# Shaping a nanobody against a bacterial plasmid-related protein

We begin with a nanobody, a single antibody domain, set against a helical surface of a bacterial plasmid-related protein. Nobody has measured affinity here: every structure and outcome is a computed prediction.

The target: MAQAKPNYSKPIFEQSFTINSLQAQRVVDRVFRRTVSALYGIDVILRIIGDENEIDEVEDIISQLIEDCAKAVDNEQARLDKLMESNGIDEVPDYTDPITFNAKISSPQVGQFVGLVRKLDALMISMDTLWLSSVLSNKQRVDGNYAWQQRIIKLARRIIDIEIRARKSAQAKGKEAEVEQAVPSTDDDITEEETDNPTN

The starting nanobody: DVQLVESGGGVVQPGGSLRLSCVASGYLSDFLLIGWYRQAPGKEREKVAHILILGGTYYADSAKGRFTISRDESKNTVYLQMNSLRPEDTAAYYCRAFSLNDFPAYWGQGTLVTVSS

Modelled complex:
């Protein structure tokens, strides 16, 4: 018989940061909360239905998924940094409607995803800068902004799908009530096919 | 039900090459990870390489530069190309997968690789 786990004091880091670009703001508005909930839900559900080795391995896999995306963003950022340098560009634009966003970092994977959103914002700022400096055409900027926004949204959708499938696994094992008590399900999933088309 | 079938093991001389295959039942897009593990006699099973659902790869230090993991979606197959083989690569090699449709992990039955003169 499983024993009820005691409640423990849990470390949480609260971080507040500014998001300037439209694309990073869309990620925050549309998928961030659900993705963070999914990362927490995956951890809780796997501890209910899995063993410690499987839990650690799935957490490592999720961490690598986020890090691979972050590395892809970093590589593109490095490319744009060189392009800005070669064109003598050393200033970035101001933004008219930045947001301040509070994130509660409750796990390393949440911290990774927060960092990824910040990297996306920096990348979008660099693309906007290159466009305002006439190095990129408007089509190049818009296509690039959309492609990178969608890459982050695709990652977020995958993480959410993992949590949904973990819940289905828990249901199949007769653990649905325990999971629902610990991590109540939500209906705020977002379909990303309805994002603005950047070619307008 | 997930089935993983390995092939391609055998006996090779030091410096030789082998390509291991892991054929998965179903679609490769149903797996969060497919990878290769190995176990030498008297040792614990260790990861060699894996490939993630979004294409990212990972190699153990002992495999970097010599081994390449890849996938062929049309054949539902993951490959491990092993080059510059050494006697310490002698082990049973196992395909392992994490299915998105059913947790937990799945293992193949293994294929033996022997590197000796």

Numbering runs sequentially along each chain, without an antibody scheme. All three binding loops take part. In CDR1, L32 and L33 lie against target I61, with L32 also reaching I162. In CDR2, H50 and the backbone of T57 hydrogen-bond to target Q64, while L52, I53 and L54 cover target Q64, L65 and R158.

In CDR3, R96 forms a salt bridge with target E57. F98 rests on target E57, V58 and I61, L100 on I162 and R165, and F103 on L46.

Each trial mutates the best nanobody so far, which we call the template, and is compared with it.

## Trial 1: I53->Q and L100->F

Together, I53->Q and L100->F rank far worse. In the template, I53 leans on target R158 and L100 on target I162 and R165. The variant cannot be placed reliably. Glutamine may be too polar, or phenylalanine too bulky, but we cannot separate the two.

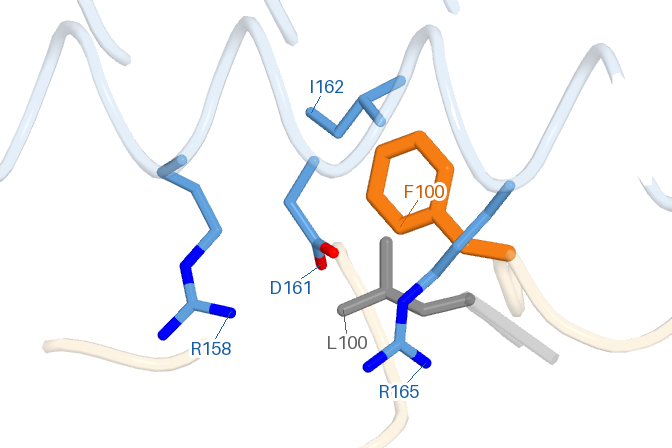
L100->F, laid onto the earlier pose, near target R158, D161, I162 and R165, with the old side chain gray, the new one orange and target residues blue. Here and below, any dashes link polar atoms that lie close in one sampled model; the description keeps to bonds found in a majority of the models.

## Trial 2: I53->N and A105->M

Pairing I53->N with A105->M brings a large predicted loss. The isoleucine against target R158 becomes smaller and polar, while a CDR3 alanine that only grazes target E54 grows long. Again, no dependable pose emerges. Both trials so far remove I53, which hints at its value without isolating it.

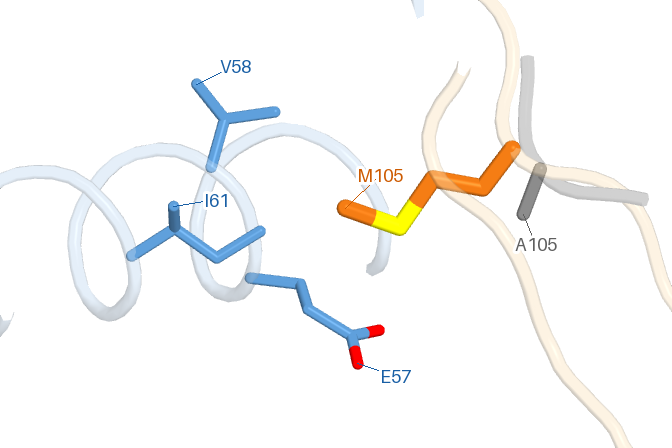
A105->M near target E57, V58 and I61.

## Trial 3: L33->E

L33->E is predicted to be helpful. The glutamate lies against target I61, as the leucine did, but also puts a negative charge near target E57. We would expect repulsion, so the contacts do not explain the gain. E33 joins the template.

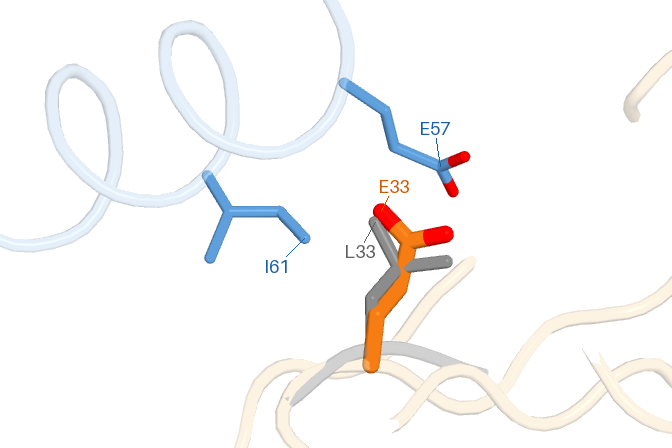
L33->E with target E57 and I61.

## Trial 4: Y58->Q and F98->Y

The combination of Y58->Q and F98->Y is predicted to be very harmful. Binder Y58, in CDR2, only brushes target Q64, whereas F98 covers target E57, V58 and I61. A hydroxyl might sit poorly on that partly hydrophobic patch, but with two mutations and an uncertain pose, the cause stays open.

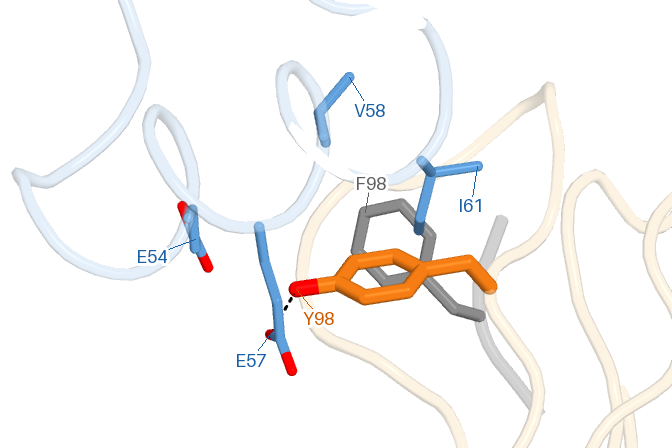
F98->Y among target E54, E57, V58 and I61.

## Trial 5: R96->M

With R96->M alone, we get a large predicted loss. Methionine is long, but it lacks the charge for arginine's salt bridge to target E57, and the model no longer settles on a placement. That charge pair probably helps anchor CDR3.

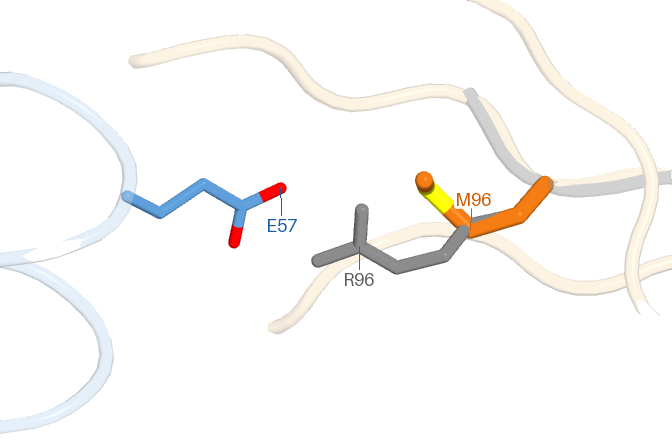
R96->M, laid onto the earlier pose, beside target E57.

## Trial 6: F103->H

F103->H ranks far below the template. Phenylalanine sits against target L46 and E54, while histidine keeps no lasting contact. A new backbone hydrogen bond from binder S29 to target R165 does not make up the difference. This spot seems to need a hydrophobic ring, and histidine's is smaller and more polar.

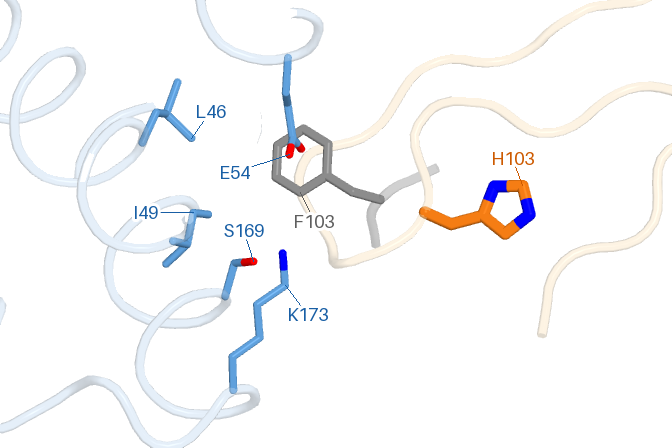
F103->H amid target L46, I49, E54, S169 and K173.

## Trial 7: D30->N and F31->I

In CDR1, D30->N with F31->I ranks much worse, and the resulting pose is unreliable. D30 hydrogen-bonds to target R165 through its backbone, which asparagine could also do, and F31 has no stable contact with the target. The contacts offer little explanation, though F31 might support the loop's shape.

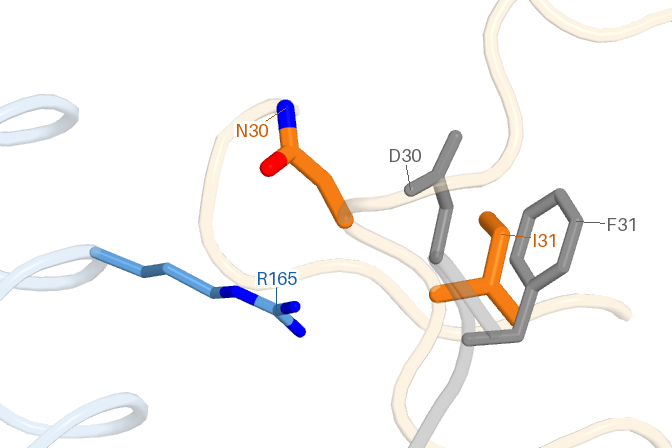
D30->N and F31->I near target R165.

## Trial 8: F98->P

F98->P is predicted to be strongly harmful. Proline removes the aromatic surface covering target E57, V58 and I61, and it constrains the backbone too. Either effect could explain why the variant finds no convincing position.

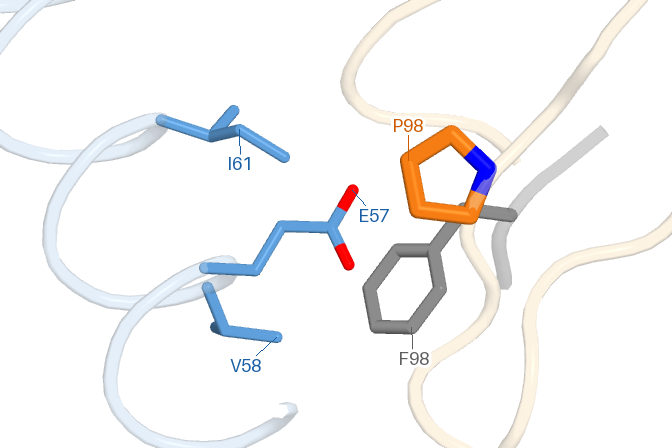
F98->P beside target E57, V58 and I61.

## Trial 9: L32->I

L32->I, a conservative swap, produces a large predicted loss. Leucine spans target I61 and I162, while the isoleucine variant has no trustworthy pose. The two residues are equal in size, but isoleucine branches closer to the backbone, so shape seems to matter here.

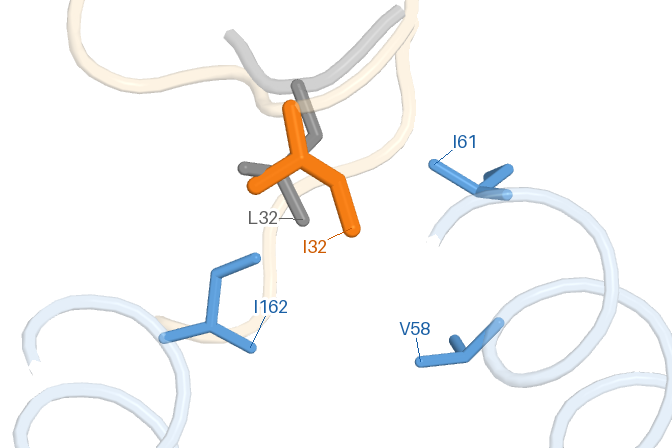
L32->I near target V58, I61 and I162.

## Trial 10: L32->V

L32->V also ranks far worse, and its placement is uncertain. Valine shares isoleucine's early branch and is shorter. Both results suggest that bridging target I61 and I162 takes leucine's geometry as well as its hydrophobicity.

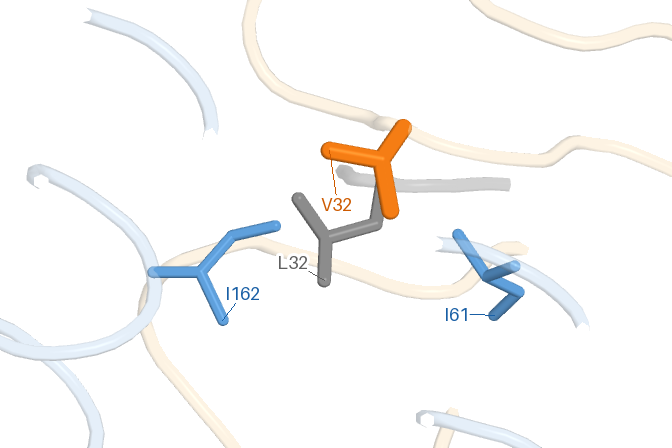
L32->V with target I61 and I162.

## Trial 11: L54->I and P104->K

Making L54->I and P104->K together gives a predicted gain. At binder position 54, isoleucine keeps leucine's contacts with target L65 and R158 but drops L155. In CDR3, a proline that just skims target E54 becomes a lysine that forms a salt bridge with it, although the similarly charged target K173 is close.

The neighbours adjust. Binder D30 trades its backbone hydrogen bond to target R165 for a salt bridge, and N101 hydrogen-bonds to the same arginine. F103 exchanges target E54 for V58, and F98 leaves I61. The new charge pairs are a plausible reason for the gain, but neither mutation is tested alone. Both enter the template.

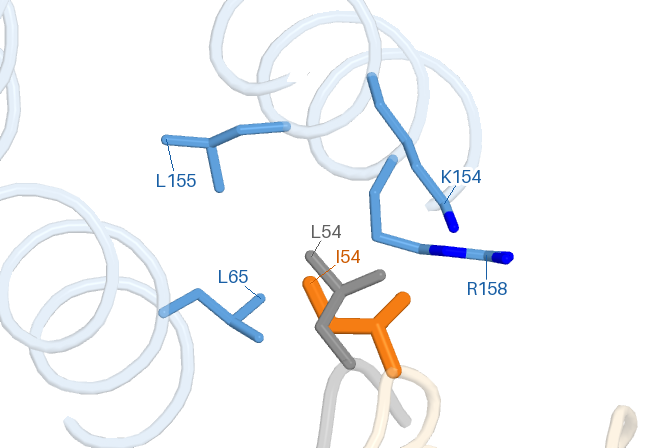
L54->I beside target L65, K154, L155 and R158.

## Trial 12: F98->Y

On its own, F98->Y ranks worse. Tyrosine lies on target E57 and V58 just as phenylalanine does, so no lost contact explains the result. Perhaps the hydroxyl is costly to bury. We keep F98.

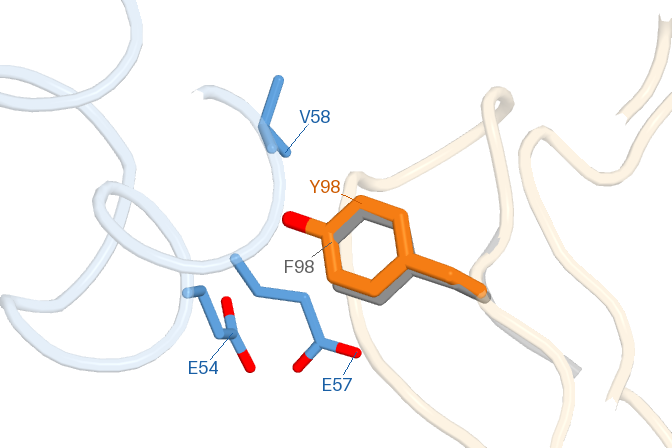
F98->Y against target E54, E57 and V58.

## Trial 13: D30->N

D30->N by itself is predicted to be harmless. The salt bridge with target R165 fades to a glancing touch, yet the ranking hardly moves, so that bridge seems dispensable. This points toward F31->I in trial 7, although the template has changed since then. D30 stays.

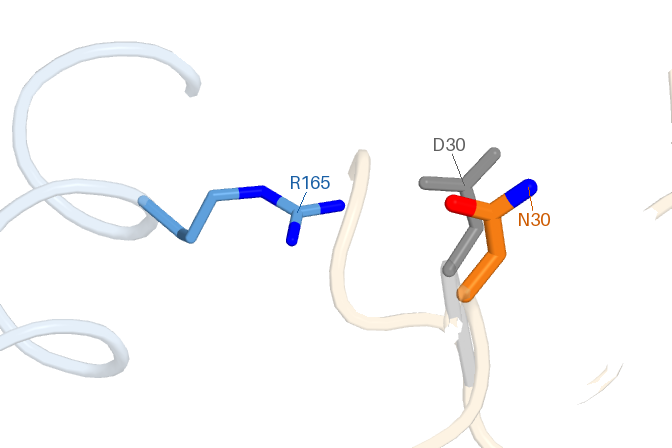
D30->N beside target R165.

## Trial 14: Y58->H

For Y58->H, the result is a predicted gain. Where tyrosine only brushes target Q64, histidine settles against it and hydrogen-bonds to target D68. Binder L52 loses a contact with target I61, and binder T57 loses its backbone hydrogen bond to Q64. A compact polar ring apparently suits this polar patch well enough to outweigh those losses, and H58 is carried forward.

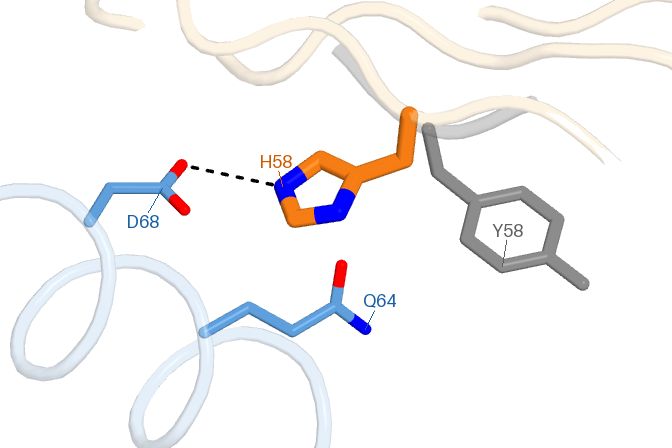
Y58->H with target Q64 and D68.

## Trial 15: D30->N

On the updated template, D30->N ranks about the same. This time asparagine replaces the salt bridge with a hydrogen bond to target R165. Again the charge appears optional, and the template keeps D30.

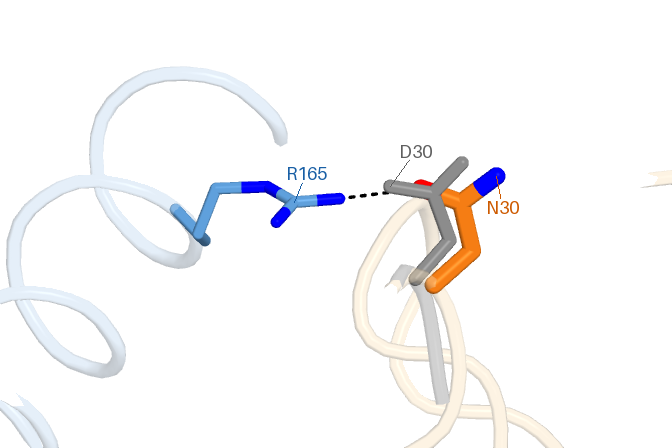
D30->N near target R165.

## What this target wants

The best design carries L33->E, L54->I, Y58->H and P104->K. It ranks far better than the start, and its interface is modelled with confidence.

Its sequence: DVQLVESGGGVVQPGGSLRLSCVASGYLSDFLEIGWYRQAPGKEREKVAHILIIGGTHYADSAKGRFTISRDESKNTVYLQMNSLRPEDTAAYYCRAFSLNDFKAYWGQGTLVTVSS

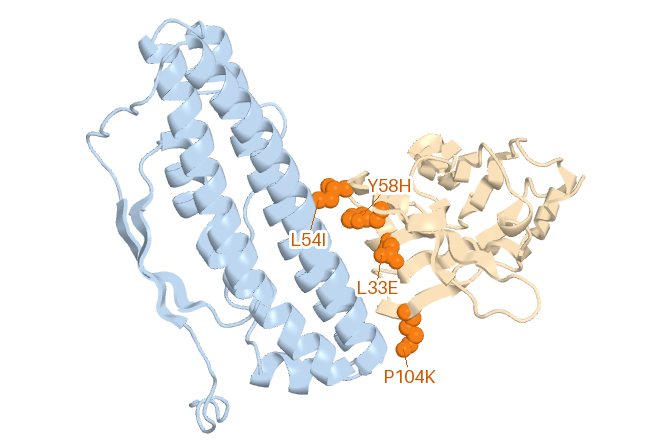
The final complex, with the target pale blue, the nanobody pale orange and side chains that differ from the start as orange spheres.

The predictions favor precisely shaped hydrophobic side chains at three binder positions. Leucine at 32 spans target I61 and I162. Phenylalanine at 98 covers target E54, E57 and V58, and phenylalanine at 103 nestles among target L46, V58, I162, R165, A166 and S169. Binder L52, I53, I54 and L100 extend the packing, though their individual worth is untested.

Around that core, the predictions favor complementary polar groups: binder R96 against target E57, H58 reaching target D68 and, with less direct evidence, K104 against target E54. Binder E33 helps for reasons the contacts leave unclear, and position 30 accepts aspartate or asparagine.

They argue against isoleucine or valine at binder position 32, tyrosine or proline at 98, histidine at 103, and giving up the charge at 96. At this core, even a close chemical relative can bring a predicted loss.